Substitutions in a minibinder against ribosomal protein eS24

The target was the small ribosomal subunit protein eS24 from the TACK group.

Target sequence: MEEAIEVVSKVSRKSIPRREYEIKVKHAGRGIPSRAELRKMLIPNLRENPDTTVIVKILGETGLQESKVIVHAYDDRGVMELFEPGHVLRKNFQIEEKEGEEGDKG

Starting minibinder sequence: SDDDEDDDSEAGRARRMRRRMYRYLRYLRRKLRRAMRSRSPGARRRIRYLRMLIREAMEYLREAEAAQ

Predicted structure:
Amino acid sequence: MEEAIEVVSKVSRKSIPRREYEIKVKHAGRGIPSRAELRKMLIPNLRENPDTTVIVKILGETGLQESKVIVHAYDDRGVMELFEPGHVLRKNFQIEEKEGEEGDKG
Amino acid sequence: SDDDEDDDSEAGRARRMRRRMYRYLRYLRRKLRRAMRSRSPGARRRIRYLRMLIREAMEYLREAEAAQ
């Protein structure tokens, strides 16, 4: 699988304590990578901390070989949790919640 | 449920951001109080940094109120 990434913009604001990235991901005829795959691919390339970085939106268009990905990166986890909606946090930091239920026959 | 969370207008988005900035300011003030009690070697640098962040957040809120 060959993915090419292009950081279209990076915005760092003095009073809003995060970096906001707009990234194009070209996935060469394959489907849109999962959020987990995008985190592994994008966050190291941005040189950001995965524990304080979230993928906010994945915007794909049918028939196109690229997707737009919105990323917010923070310096402090407490700050990230103040600014990001709960559903964004859950989608990015989802831990394998269901494995305990299936394996626990109590 | 929160009706403000469903308001996608520019005004609704601005109100939500202002609320988040107030919560952030409260968080920063807590961190500042903790840093002022700390005896660790970096406390002074951390205090200066936190004061800068508080100033920036307050300026954002002042400008947001001046705009409406």

All structures and effects on binding described here were computed, not measured.

The first round put R20H and Y60I into the starting binder, and the target was predicted to find it a far looser partner. Arg20, on the binder's first helix, had lain against target Phe83 and hydrogen-bonded to its backbone, while Tyr60, on the second helix, had rested on target Ser15. The variant could not be placed reliably, and the loss could not be assigned to either substitution. The starting design remained the incumbent, the best so far and the basis for the next round.

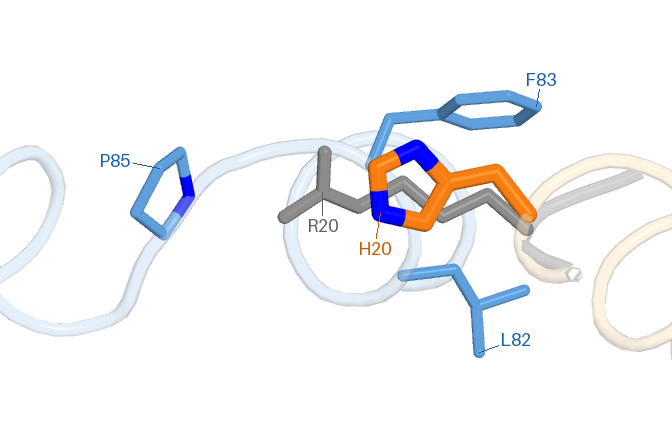
R20H near target Leu82, Phe83 and Pro85, with the variant laid onto the earlier design's pose, the old side chain in gray, the new one in orange and target residues in blue. These views use one predicted model apiece and draw its polar contacts as dashes; the text follows the consensus of the predictions, so the two can differ.

Predicted affinity after L53F, in round two, stood below that of the incumbent. Leu53, on the binder's second helix, had made no consistent contact with the target, and the variant had no dependable binding mode. The ring may have been too bulky, but the contacts did not explain the result.

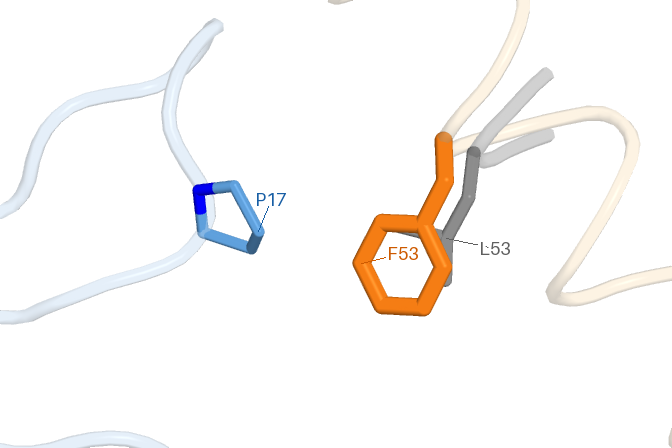
L53F, shown with target Pro17.

In round three, the complex bearing R20K and E56F was modelled as tighter than the incumbent's. Binder Lys20 did what arginine had done, lying against target Phe83 and bonding to its backbone. Binder Glu56 had touched only target Lys14, whereas Phe56 reached Ser15 as well. The broader surface of the ring may have helped, although neither substitution was tested alone. Both were carried forward.

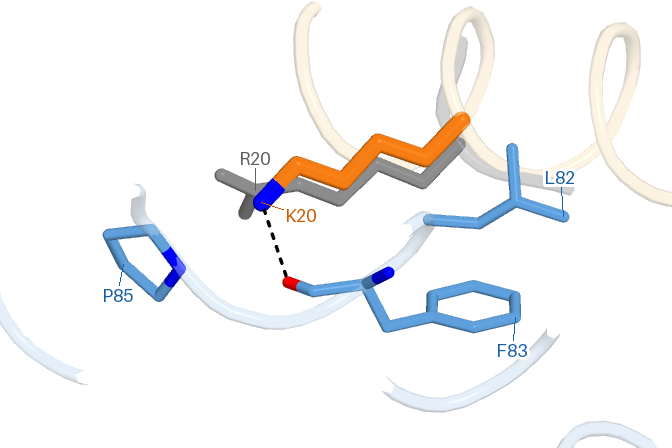
R20K, shown with target Leu82, Phe83 and Pro85.

With Y27F engineered into the binder in round four, the target was expected to find it a looser partner. Tyr27, on the binder's first helix, had hydrogen-bonded to target Asp76 and nestled against Asp76, Gly78, Val79 and Leu82. Phe27 retained only the contact with Val79. Since the two side chains differ by just a hydroxyl, that group probably both supplied the bond and held the ring against the target's helix. Tyrosine stayed.

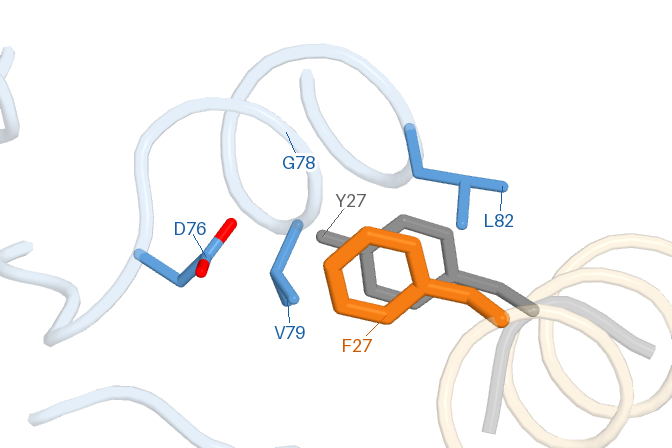
Y27F, shown with target Asp76, Gly78, Val79 and Leu82.

Computed affinity after Y27W and L53I, in round five, fell far below the incumbent's. No convincing complex emerged. Tryptophan is larger than tyrosine and carries its hydrogen-bond donor elsewhere, so it may have been unable to reach target Asp76 while fitting against Val79 and Leu82. The branched isoleucine at binder position 53 could also have contributed.

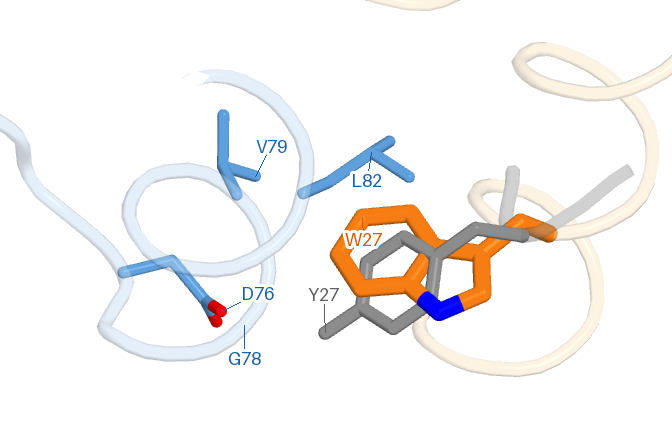
Y27W, shown with target Asp76, Gly78, Val79 and Leu82.

Round six introduced R23F and A57N, and the complex was predicted to be far looser than with the incumbent. Arg23, on the binder's first helix, had leaned on target Leu82, while Ala57, on the second, had no stable partner on the target. The variant's placement was too uncertain to interpret. A rigid ring might have fitted poorly beside Leu82, or asparagine might have unsettled a helix that alanine favored.

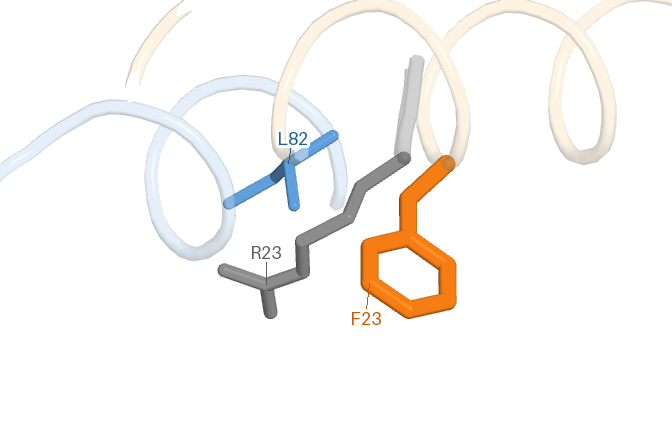
R23F, shown with target Leu82.

Given R23K and F56N in round seven, the binder became a tighter predicted partner for the target. Binder Lys23 only grazed target Leu82, and binder Asn56 kept the contact with target Lys14 but gave up Ser15. The contacts thus thinned and offered no explanation for the gain, though they suggested that a ring at position 56 was dispensable. Both substitutions entered the incumbent.

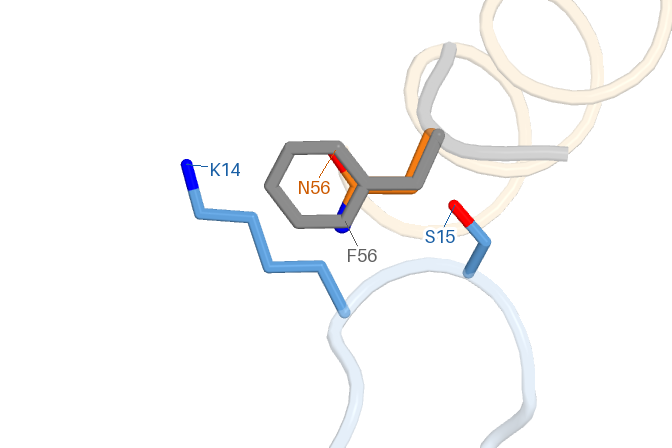
F56N, shown with target Lys14 and Ser15.

Expected affinity after K23D and Y27K, in round eight, stood far below that of the incumbent. The variant found no reliable seat on the target. Lysine at binder position 27 could in principle have paired with target Asp76, but it lacked the ring that had covered Gly78, Val79 and Leu82. Aspartate at binder position 23 also put a short, charged side chain near the hydrophobic Leu82, and either change may have been costly.

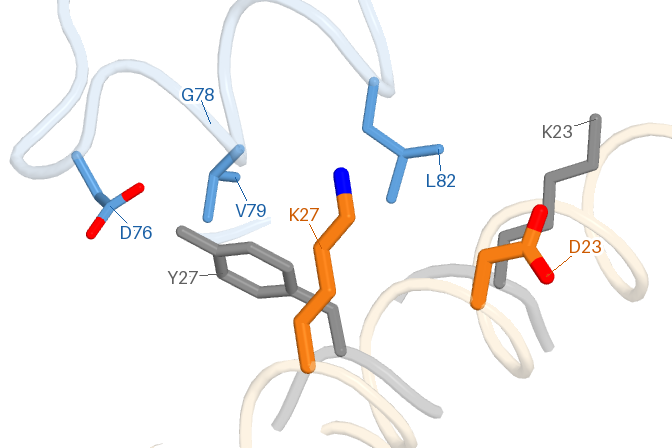
Y27K and K23D, shown with target Asp76, Gly78, Val79 and Leu82.

The complex formed with M21H and Y24L, in round nine, was computed to be tighter than the incumbent's. On the binder's first helix, His21 preserved methionine's contact with target Phe83 and added a hydrogen bond to the backbone of target Ser15. Binder Leu24 still met target Val79, Leu82 and Phe83 but, unlike tyrosine, did not reach Pro17. Binder Leu53 now settled against that proline, and binder Tyr49 gained a hydrogen bond to target Asp75. The smaller residue at position 24 may have let the second helix approach, although its effect could not be separated from the histidine's. Both were kept.

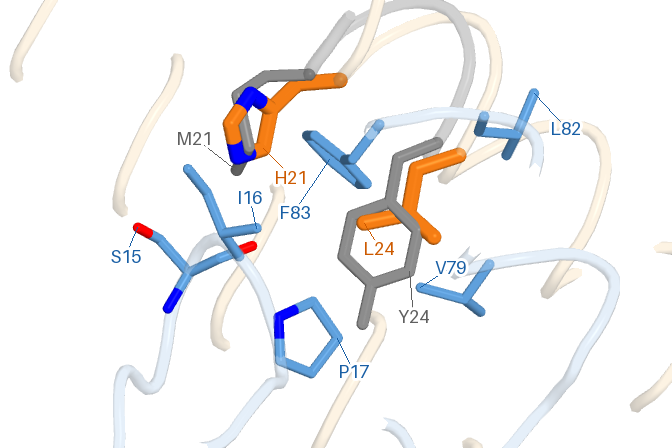
Y24L and M21H, shown with target Ser15, Ile16, Pro17, Val79, Leu82 and Phe83.

When L24Y and Y60I were introduced in round ten, the target was predicted to find the binder a much looser partner. Binder Tyr24 regained target Pro17, while binder Leu53 lost it and binder Lys23 came away from target Leu82. Ile60 still touched target Serine 15, as tyrosine had. This fitted the idea that a large residue at position 24 competed with Leu53, but Y60I had also been part of the large loss in round one and could have been responsible.

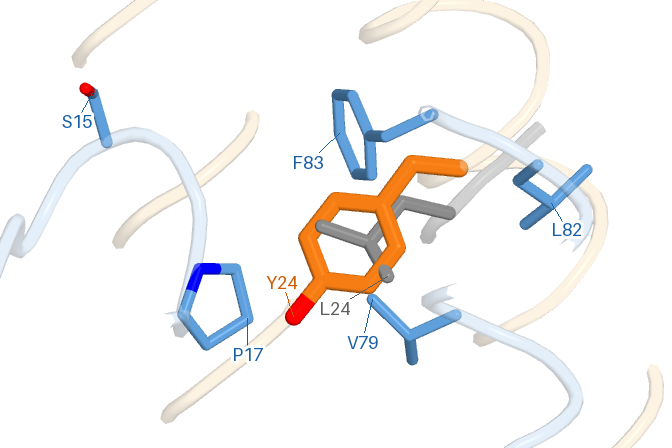
L24Y, shown with target Ser15, Pro17, Val79, Leu82 and Phe83.

Modelled affinity after K31Q and Y60R, in round eleven, lay far below the incumbent's. Lys31, on the binder's first helix, had formed a salt bridge with target Asp76, whereas the neutral glutamine made no lasting contact. Binder Arg60 stayed against target Ser15, but binder Lys20 lost its bond to the backbone of target Phe83. The missing charge pair was a plausible cause, with the change at position 60 possibly adding to it.

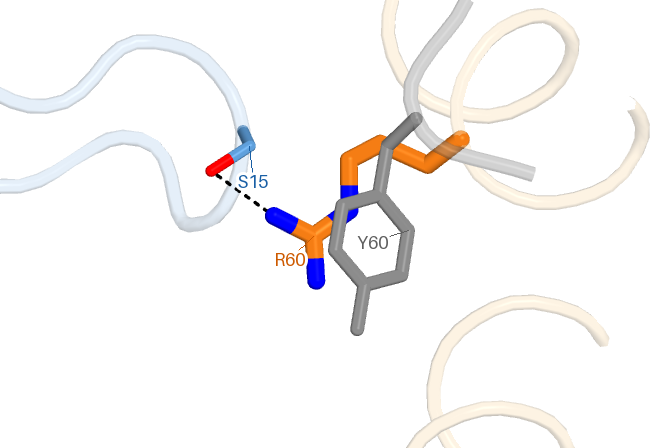
Y60R, shown with target Ser15.

In round twelve, the complex bearing K31L and Y49F was expected to be looser than the incumbent's. Binder Leu31 merely brushed target Asp76 where lysine had made the salt bridge. Phe49, on the binder's second helix, remained against target Asp75 but had no hydroxyl to bond with it. Each substitution took a polar partner from these adjacent aspartates, so either could have accounted for the decline.

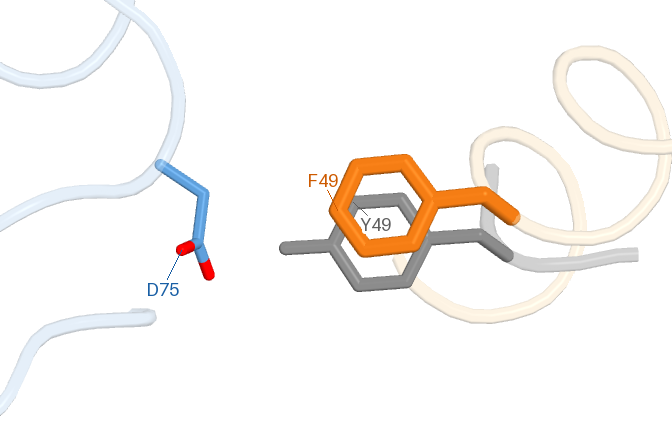
Y49F, shown with target Asp75.

With M17R and L53N in round thirteen, the target again faced a looser predicted partner than the incumbent. Met17, on the binder's first helix, had lain across target Ile16 and Phe83, and arginine held on to neither. Binder Asn53 still met target Pro17, as leucine had. Both changes put polar groups opposite nonpolar surface, which probably suited it less well.

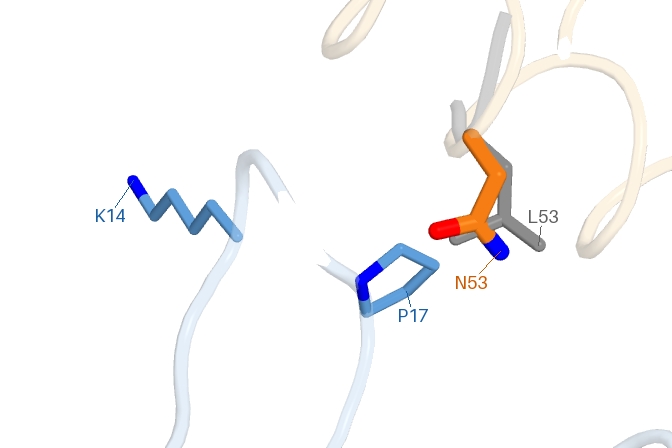
L53N, shown with target Lys14 and Pro17.

Predicted affinity after H21V and L24F, in round fourteen, stood far below that of the incumbent. The variant gave no trustworthy arrangement to inspect. Valine's side chain could not have reproduced the bond from binder His21 to the backbone of target Ser15, and phenylalanine may have crowded the patch of target Val79, Leu82 and Phe83 that leucine had fitted.

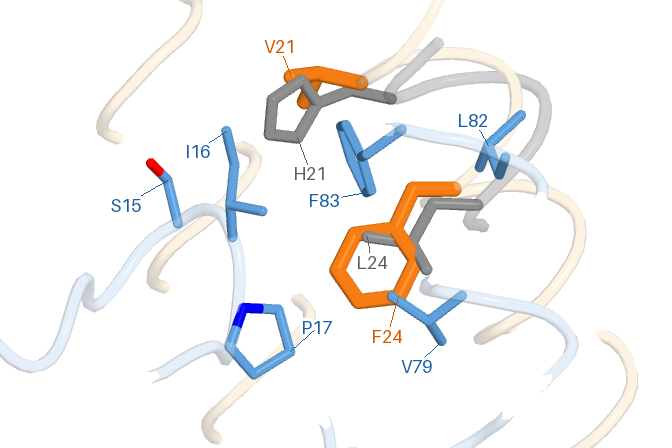
L24F and H21V, shown with target Ser15, Ile16, Pro17, Val79, Leu82 and Phe83.

Round fifteen tested K20N alone, and the complex was modelled as tighter than the incumbent's. Binder Asn20 stayed against target Phe83 without lysine's backbone hydrogen bond. Nearby, binder His21 gained a further hydrogen bond to target Ser15, and binder Leu24 reached target Ile16. Meanwhile binder Met17 left Ile16, and binder Tyr49 lost its bond to target Asp75. The shorter side chain may have allowed the middle of the first helix to seat better, outweighing those losses. The substitution was retained.

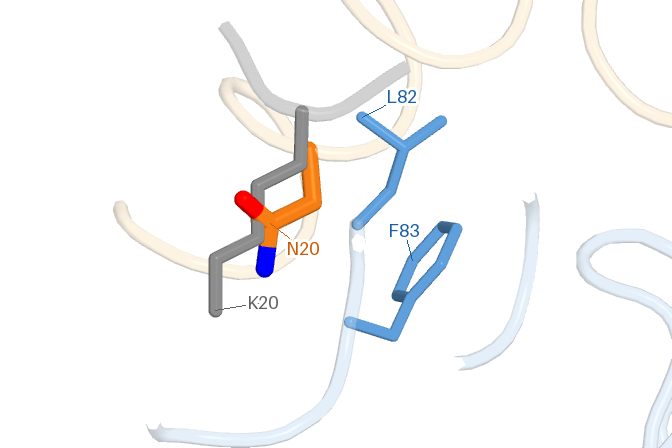
K20N, shown with target Leu82 and Phe83.

Once K31A and N56L were built in for round sixteen, the target was expected to find the binder a far looser partner. Binder Ala31 lost the salt bridge to target Asp76, binder Leu56 lost target Lys14, and the binder shifted. Its Arg46 now paired with Asp76, its Tyr49 lay against target Asp75, and its Met17 moved from target Phe83 to Ile16. The contacts that His21 and Leu24 had just gained disappeared. The replacement salt bridge apparently did not compensate, suggesting that Lys31, Asn56 or both had helped hold the binder in register.

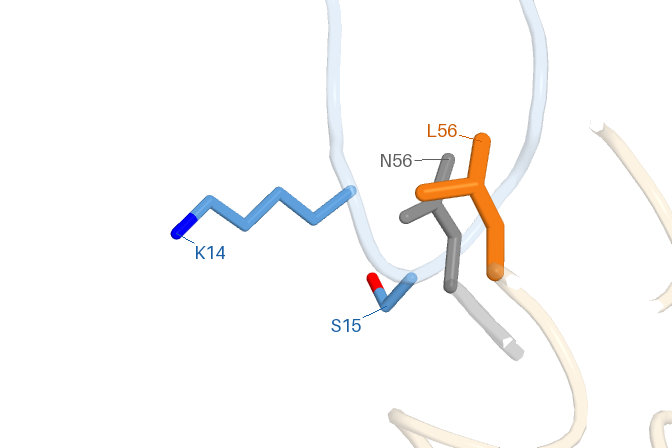
N56L, shown with target Lys14 and Ser15.

The best design was therefore the incumbent from round fifteen, which differed from the start by R20N, M21H, R23K, Y24L and E56N. Its interface was modelled with confidence, and its predicted binding was far better than the starting design's.

Final sequence: SDDDEDDDSEAGRARRMRRNHYKLLRYLRRKLRRAMRSRSPGARRRIRYLRMLIRNAMEYLREAEAAQ

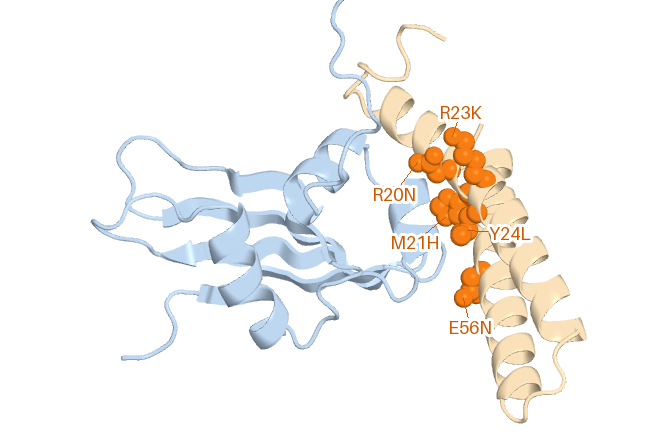
The whole final complex, with the target in pale blue, the binder in pale orange and the side chains that differ from the start as orange spheres.

Overall, the predictions favored a binder whose first helix covered the target's hydrophobic Ile16, Val79, Leu82 and Phe83, with polar anchors on either side. Binder Met17 and Leu24 supplied nonpolar surface, and His21 hydrogen-bonded to target Ser15. Target Asp76 was best served by the hydroxyl of binder Tyr27 together with the positive charge of Lys31. Single substitutions supported tyrosine over phenylalanine at binder position 27, asparagine over lysine at 20, and leucine over phenylalanine at 53, opposite target Pro17. The other preferences rested on paired changes, including binder Lys23 beside target Leu82, Asn56 beside target Lys14 and Tyr60 on target Ser15.

The predictions disfavored every variant that replaced binder Tyr27, Lys31, Leu53 or Tyr60. With less certainty, they also argued against an aromatic ring at position 24, arginine at 17, and phenylalanine or aspartate at 23. Extra bulk was no dependable guide, since the best design had smaller side chains than the start at positions 20, 23, 24 and 56.